The target is a HigA family addiction module antitoxin from Alloalcanivorax.

Target sequence: MANVLRAPAHPATSVGVMLEEEFLEPLGITQDGLAKAMGVTSETVKELCSNRRRVTVETATLLAEVLGTTPAFWLNLQRLNDGHGG

Starting antibody Fv, with VH and VL each numbered sequentially: VH: QVQLVESGGGVVQPGRSLRLSCAASGFTFSDYKMHWIRQSPGKGLEWVAIIFSNAGLKYYADSVKGRFTISRDNSKNTLYLQMNSLRAEDTAVYYCAKRRLGSEDAFFGMDVWGQGTTVTVSS VL: DIQMTQSPSTLSTSVGDRVTITCRASQSIDDILAWYQQKPGKAPKLLIYKASSLESGVPSRFSGSGSGTEFTLTISSLQPDDFATYYCQQAYELYTFGQGTKLEIK

Predicted complex (target, then binder):
Amino acid sequence: MANVLRAPAHPATSVGVMLEEEFLEPLGITQDGLAKAMGVTSETVKELCSNRRRVTVETATLLAEVLGTTPAFWLNLQRLNDGHGG
Amino acid sequence: QVQLVESGGGVVQPGRSLRLSCAASGFTFSDYKMHWIRQSPGKGLEWVAIIFSNAGLKYYADSVKGRFTISRDNSKNTLYLQMNSLRAEDTAVYYCAKRRLGSEDAFFGMDVWGQGTTVTVSS
Amino acid sequence: DIQMTQSPSTLSTSVGDRVTITCRASQSIDDILAWYQQKPGKAPKLLIYKASSLESGVPSRFSGSGSGTEFTLTISSLQPDDFATYYCQQAYELYTFGQGTKLEIK
């Protein structure tokens, strides 16, 4: 009978995955719609969703305002992903 | 000229309803998130609600959740606040306000305010 | 909720004085803070945004500083038009205003 050690923790959910799967898709908001609501370019949102742009205090505050979160939610998620190489 | 003009205030008894309007001009209303803010002698300035350019997104202060509804009609350049189950503590001057659109160095002040409309809820 | 506490509540001062008004946040709000001026019977007027950026058309005697939890509004040489009530406002997490600081003529 084989003993099973606990597998390593999964990588933290990326900012892009969180944004797309937990907010945009359930709320029915497009990337362009989010950009308009934030007052930023569509390219900025596209880059956030693909993890090619880091969350700053400014973008975290805008995301939080639009999506009903705290800025710390996005900033902490970014920090967690930095720790996992992401 | 960028301008916001509130209307619909009045004197009402507790438990009643009022609907406030904010007529906007001089800017592309449909591009902007809009706010209601109130001011009372007891609590000073208090943010009430926000509605985004995507008219389905809106948030409220805890003190008004479930009683107030913010809405907008972009074809009429008009912002609304439906106030139900009014209480004495809702007595205030009600302002509509807008912010500049953000960029990566986002701007976070209310740059244009209306003159206000007064709501008095008297027992 | 982030609480904003202003001090002093009232300040009696004279034309030509340097005035400093303080605003303290209950938690860090980085620099996401605005200052407003309000005169009786009027709506608030934006003076400062992002803690230290001067709004267009606001006289250069107004300045703002601070980050984190402590912020100041400074009027370098008070003019008669500056007697008013001043409010700080955080926009880091929702929106909270300070209780105001009234500048009165001495």
């Amino acid at each position: 009978m084989a003993n099973v050690l606990r597998a390593p923790a999964h990588p933290a959910t990326s900012v892009g995955v969180m944004l797309e799967e937990e907010f945009l898709e359930p709320l029915g908001i497009t990337q362009d719609g989010l950009a308009k609501a934030m007052g930023v370019t569509s390219e900025t949102v596209k880059e956030l969703c693909s993890n090619r742009r880091r969350v700053t205090v400014e973008t975290a505050t805008l995301l939080a305002e639009v999506l009903g979160t705290t800025p710390a939610f996005w900033l902490n998620l970014q920090r967690l992903n930095d720790g996992h190489g992401g | 000229q960028v301008q916001l003009v509130e209307s619909g205030g009045g004197v009402v008894q507790p438990g009643r309803s009022l609907r406030l309007s904010c007529a906007a001009s001089g800017f592309t209303f449909s591009d902007y998130k809009m706010h209601w803010i109130r001011q009372s002698p007891g609590k000073g300035l208090e943010w009430v609600a926000i509605i985004f350019s995507n008219a389905g997104l809106k948030y409220y202060a805890d003190s008004v959740k479930g009683r107030f509804t913010i809405s907008r009609d972009n074809s009429k350049n008009t912002l609304y606040l439906q106030m139900n189950s009014l209480r004495a503590e809702d007595t205030a001057v009600y302002y509509c306000a807008k912010r500049r659109l953000g960029s990566e160095d986002a701007f976070f002040g209310m740059d244009v305010w209306g003159q206000g409309t007064t709501v008095t809820v008297s027992s | 909720d982030i609480q904003m506490t202003q001090s002093p509540s009232t300040l009696s001062t004279s034309v030509g004085d340097r005035v400093t008004i303080t605003c303290r946040a209950s938690q860090s709000i980085d620099d996401i803070l605005a200052w407003y001026q309000q005169k009786p019977g009027k709506a608030p007027k934006l003076l400062i945004y992002k803690a230290s950026s001067l709004e267009s058309g606001v006289p250069s005697r107004f300045s703002g500083s601070g980050s984190g939890t402590e912020f100041t509004l400074t009027i370098s040489s008070l003019q008669p038009d500056d007697f008013a009530t001043y409010y700080c406002q955080q926009a880091y997490e929702l929106y909270t205003f300070g209780q105001g600081t009234k500048l009165e003529i001495k």

Every structure here, and every gain, loss or tie in binding, is a computational estimate rather than a measurement.

Would a mutant with VH G102L and VH S103R, both in CDR-H3, outcompete the starting design for the target?

Result: No, it is predicted to lose by a wide margin. In the starting design, VH G102 only grazes target G39, and VH S103 has no lasting contact. The mutant has no reliable modelled pose, so its contacts are unknown. Two large side chains may crowd this part of the loop, or the backbone may need glycine's flexibility. The starting design remains the running best.

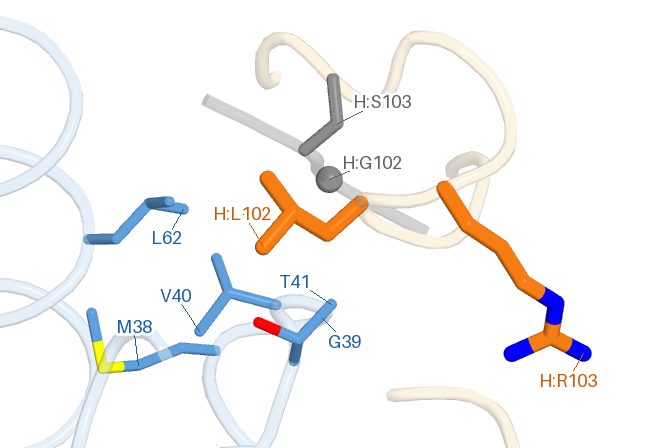
VH G102L and S103R laid onto the earlier pose near target G39, V40 and L62, with old side chains in gray, new ones in orange and target residues in blue. In every panel, a dashed line is a polar contact in that particular model; the text goes by what most predictions agree on, which may be fewer bonds.

Do VH L57I in CDR-H2 and VH E104F in CDR-H3 weaken or strengthen the association with the target?

Result: They are predicted to weaken it greatly, and both are dropped. VH L57 rests against target I29, a natural hydrophobic pairing, while VH E104 has no regular partner. The mutant cannot be placed on the target with confidence. Isoleucine branches closer to the backbone than leucine, and phenylalanine replaces a charge with a bulky ring, so either could be responsible.

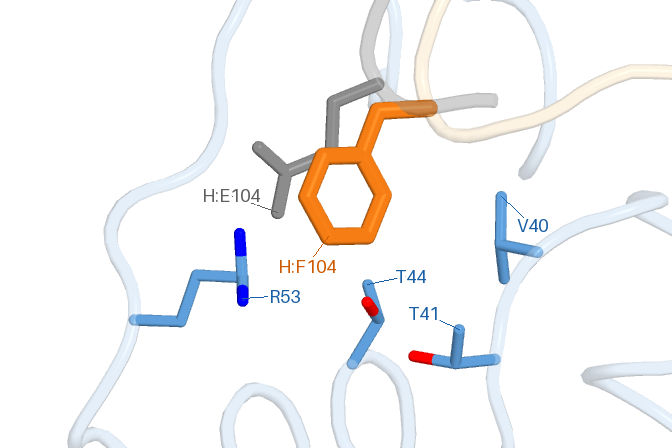
VH E104F laid onto the earlier pose, with target V40, T41, T44 and R53.

Do VL I32A in CDR-L1 and VL Y92G in CDR-L3 make the antibody bind better?

Result: No, predicted binding is far worse. In the running best, VL I32 lies against target V57 and VL Y92 against target P71. The substitutions strip away most of one side chain and all of the other, and no dependable pose emerges. Losing nonpolar cover over this patch is a likely cause, though the two effects cannot be separated. Both original residues stay.

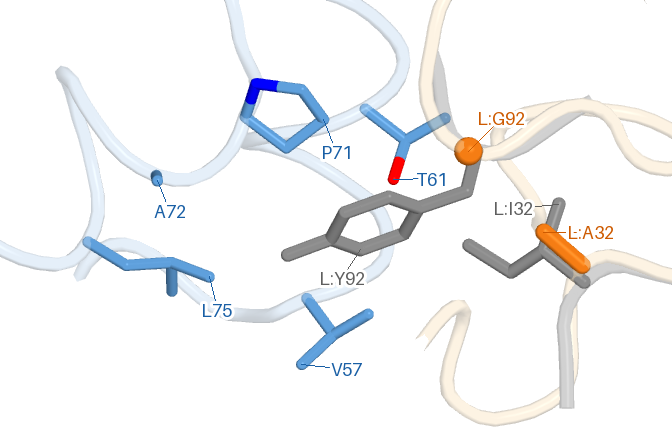
VL I32A and Y92G laid onto the earlier pose, with target V57, T61 and P71.

What is the binding consequence of VH I50L and VH Y59R, at either end of CDR-H2?

Result: Predicted binding is enhanced, and this mutant becomes the running best. VH L50 sits against target E65, as the isoleucine did. VH Y59 lay against target V66 and G68 and hydrogen bonded to their backbone, whereas the arginine bonds to the backbone of target E65 and V66. Elsewhere, VH F108 loses its packing with target T61 and L62.

Target E65 and V66 lie near the end of a helix, where backbone carbonyls tend to be free to accept hydrogen bonds. A positively charged donor suits such a spot, which may explain the gain, although the leucine could also contribute.

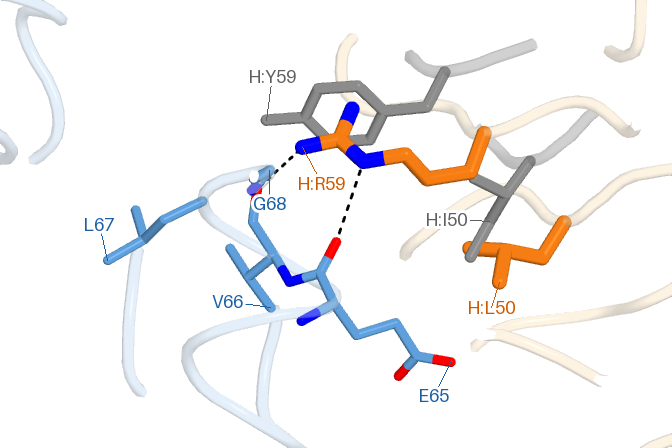
VH I50L and Y59R with target E65, V66, L67 and G68.

Does the antibody attach better than before with VH F107W in CDR-H3 and VL K50V in CDR-L2?

Result: No, it is predicted to attach much less well, and neither is kept. In the running best, VH F107 touches target E58 and T61, and VL K50 lies along E58 and forms a salt bridge with it. Neither replacement holds a consistent contact. Valine is short and uncharged, so the missing salt bridge is an obvious suspect, but the larger tryptophan may matter too.

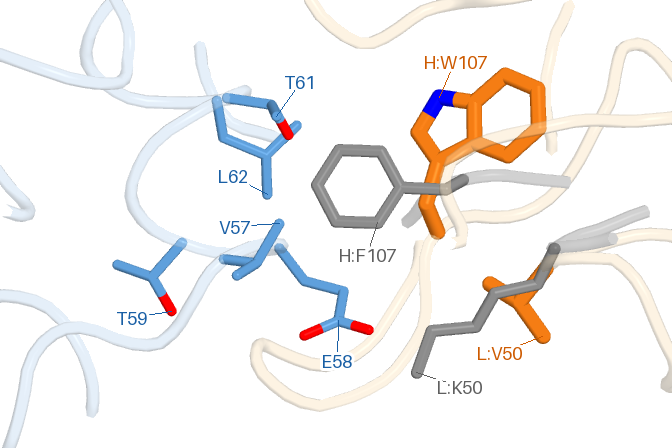
VH F107W and VL K50V with target V57, E58, T61 and L62.

Is the VH F52R mutant, changed in CDR-H2, worse at binding than the running best?

Result: Yes, far worse in the prediction. VH F52 nestles against target A37, E65 and V66, and with arginine there the modelled complex becomes uncertain. The nearby glutamate might seem to invite a positive charge, but alanine and valine offer only nonpolar surface. The position probably needs a hydrophobic side chain, and the phenylalanine stays.

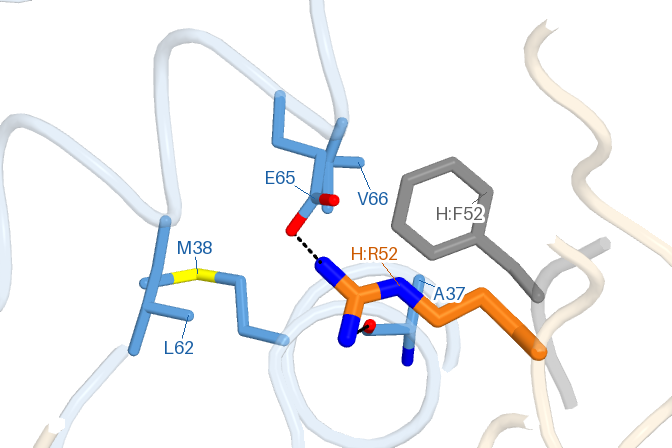
VH F52R with target A37, L62, E65 and V66.

Would a mutant with VH F52M and VH S103A outcompete the running best?

Result: Plausibly not, as they are predicted to be evenly matched. Methionine covers the same target residues as phenylalanine: A37, E65 and V66. VH S103 brushes target V40, and the alanine brushes E58 and L62 as well, while VH F108 settles against those two. Set beside the arginine mutant, this suggests that VH position 52 needs nonpolar bulk but not necessarily a ring. The running best is unchanged.

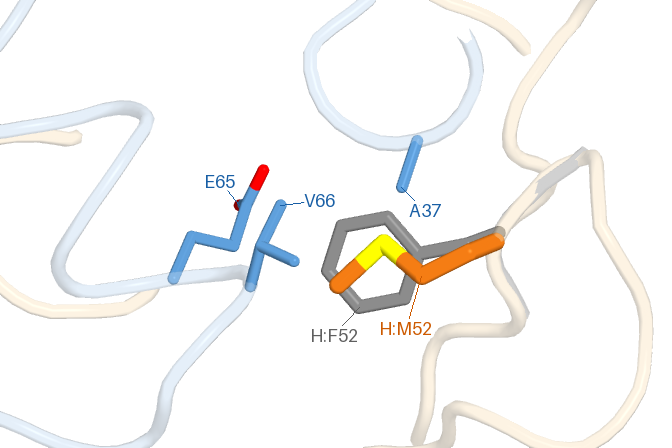
VH F52M with target A37, E65 and V66.

Does VH S30L, in CDR-H1, weaken or strengthen the association?

Result: It is predicted to do neither. Serine and leucine both only skim target K36, so the added hydrophobic bulk seems to find little to bury itself against. VH N54 loses its hydrogen bond to the backbone of target G33, with no evident net cost. The serine is retained.

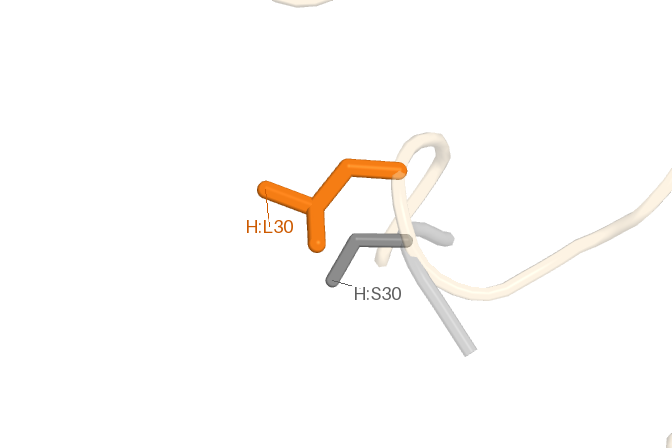
VH S30L, with no target residue close enough to be drawn.

Does VH F107R, in CDR-H3, make the antibody bind better?

Result: No, predicted binding stays about the same. The phenylalanine's packing with target E58 and T61 gives way to a salt bridge with E58, and VL Y92 picks up a contact with T61. The trade appears even, perhaps because VL K50 already supplies E58 with a positive partner. The substitution is not carried forward.

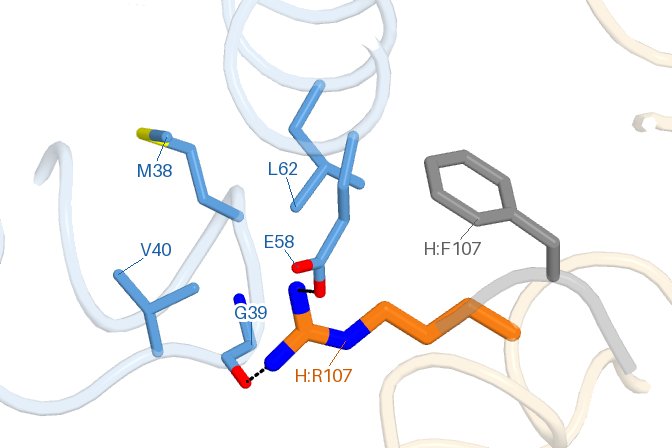
VH F107R with target G39, V40, E58 and L62, the old binder laid onto the new pose.

What does VH K33N, in CDR-H1, mean for binding?

Result: Predicted binding is enhanced, making this the new running best. VH K33 lay against target E65 and formed a salt bridge with it. The shorter, neutral asparagine instead hydrogen bonds to the backbone of target A37, and the bond from VH N54 to target G33 disappears.

Giving up a salt bridge can evidently pay. Target E65 still has VH R99 and VL Y95 as partners, so the lysine may have been a surplus charge that was costly to shield from water.

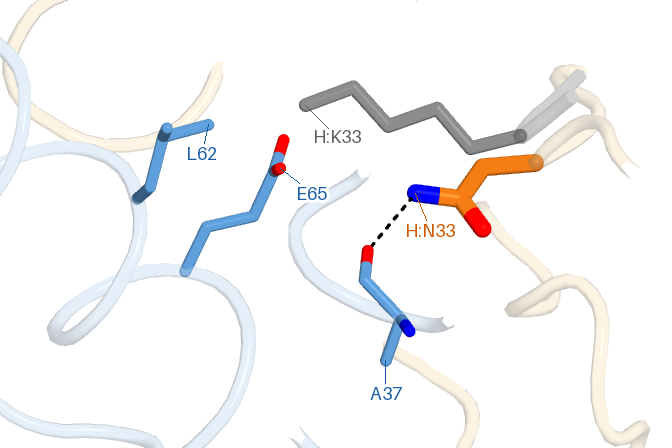
VH K33N with target A37, L62 and E65.

With VH R99E and VH S103V, both in CDR-H3, does the antibody attach better than before?

Result: No, it is expected to attach far less well, and both are discarded. VH R99 provides the remaining salt bridge to target E65, while VH S103 now lightly touches target G39, V40, E58 and L62. No trustworthy pose is found for the mutant. Turning an attraction to E65 into a repulsion is the likeliest explanation, although the branched valine is not tested alone.

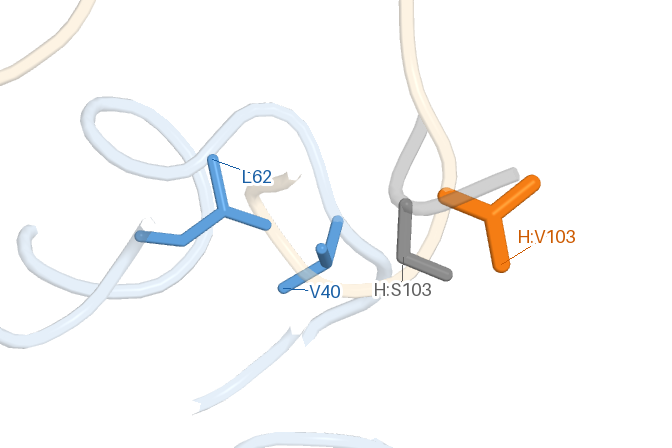
VH S103V laid onto the earlier pose, with target V40 and L62.

Is a mutant with VH L101A in CDR-H3 and VL Y95F in CDR-L3 worse at binding than the running best?

Result: Yes, it is predicted to be much worse, so neither is adopted. VH L101 lies against target G39, a contact the alanine does not sustain. VL Y95 both touches and hydrogen bonds to target E65, whereas phenylalanine, lacking the hydroxyl, only grazes E58. The whole pose shifts, and VL E93 comes away from target T70 and P71. One or both original side chains probably help to hold the antibody in register.

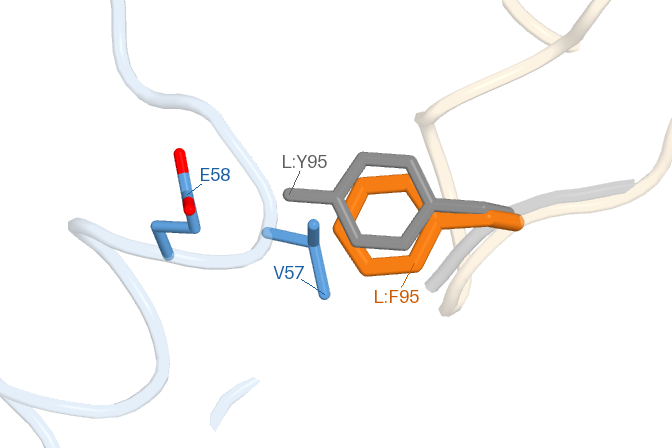
VL Y95F with target V57 and E58, the old binder laid onto the new pose.

Would a mutant with VH F107L and VL Y95R outcompete the running best?

Result: No, it is predicted to lose, and the running best stands. VH F107 has no persistent contact in this background, while the leucine reaches target L62. Arginine at VL position 95 replaces the tyrosine's packing and hydrogen bond with a salt bridge to target E65. VH D105 also moves near target E58, bringing two negative charges together. That repulsion could contribute, and E65 may again be better served by a neutral donor than by a second positive charge.

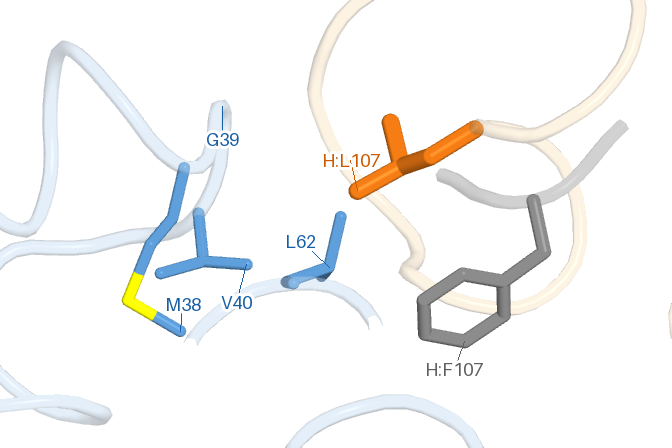
VH F107L with target G39, V40 and L62, the old binder laid onto the new pose.

Do VH S53W in CDR-H2 and VH S103N in CDR-H3 weaken or strengthen the association?

Result: They are predicted to weaken it, and are set aside. VH S53 sits against target K36 and hydrogen bonds to its backbone. Tryptophan spreads over K36 and A37 but loses that bond, and VH D31 gains a contact with K36. Asparagine at VH position 103 keeps only a glancing touch on target G39. The extra packing may not repay the lost hydrogen bond, or position 103 may have little room for a larger side chain.

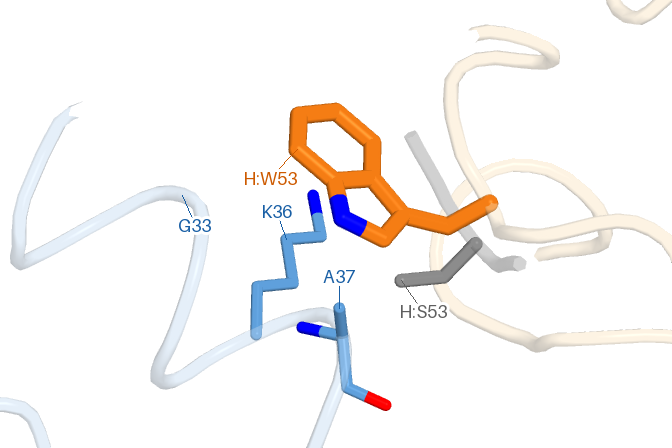
VH S53W with target G33, K36 and A37.

Does VH F107Y, in CDR-H3, make the antibody bind better?

Result: No, predicted binding is about level. Neither ring keeps a regular contact with the target, so the added hydroxyl seems to have nothing to engage. The phenylalanine stays.

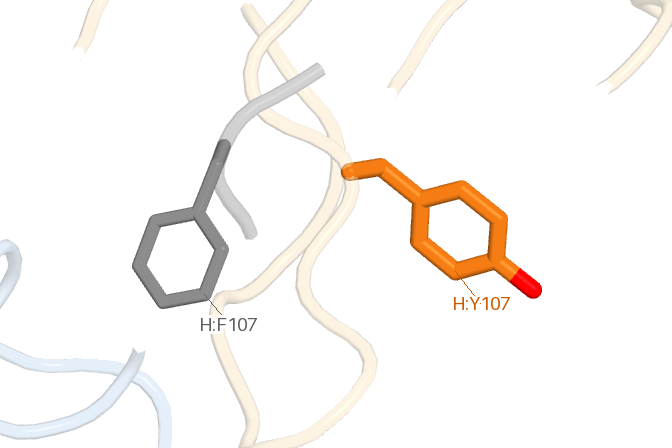
VH F107Y, the old binder laid onto the new pose, with no target residue close enough to be drawn.

The best design overall carries VH K33N, I50L and Y59R. It has a confidently modelled interface and is predicted to bind far better than the starting design.

Final sequence: VH: QVQLVESGGGVVQPGRSLRLSCAASGFTFSDYNMHWIRQSPGKGLEWVALIFSNAGLKRYADSVKGRFTISRDNSKNTLYLQMNSLRAEDTAVYYCAKRRLGSEDAFFGMDVWGQGTTVTVSS VL: DIQMTQSPSTLSTSVGDRVTITCRASQSIDDILAWYQQKPGKAPKLLIYKASSLESGVPSRFSGSGSGTEFTLTISSLQPDDFATYYCQQAYELYTFGQGTKLEIK

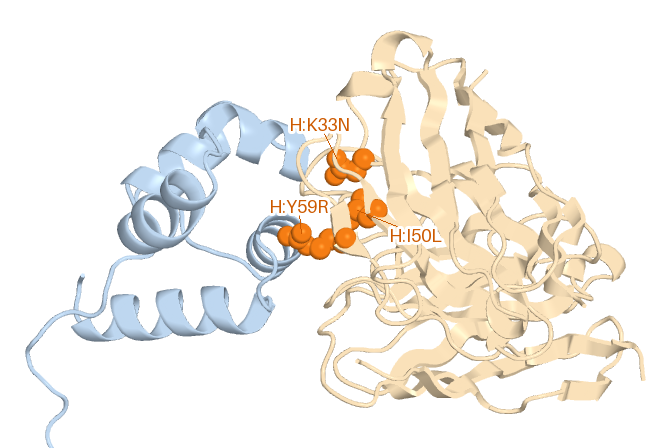
The final complex, with the target in pale blue, the binder in pale orange and the side chains that differ from the start as orange spheres.

The predictions favor an interface centred on target E65, with one salt bridge from VH R99, a hydrogen bond from VL Y95 and packing from VH L50. Beside it, VH position 52 needs a sizeable hydrophobic side chain against target A37 and V66. Phenylalanine serves, and methionine appears to as well. They also favor hydrogen bond donors facing the target's backbone: VH R59 at E65 and V66, VH N33 at A37, and VH S53 at K36.

Further out, the evidence comes from paired substitutions and is less specific. It supports keeping VL K50 opposite target E58, and nonpolar cover from VL I32 on V57, VL Y92 on P71, VH L57 on I29 and VH L101 on G39. Small residues look safest at VH positions 102 and 103, while VH positions 30 and 107 tolerate the single substitutions tried without any gain.

The predictions argue against arginine at VH position 52, an acidic residue facing target E65, and trimming the side chains that cover the target's nonpolar patches. Nor do they reward adding salt bridges to target glutamates that already have one.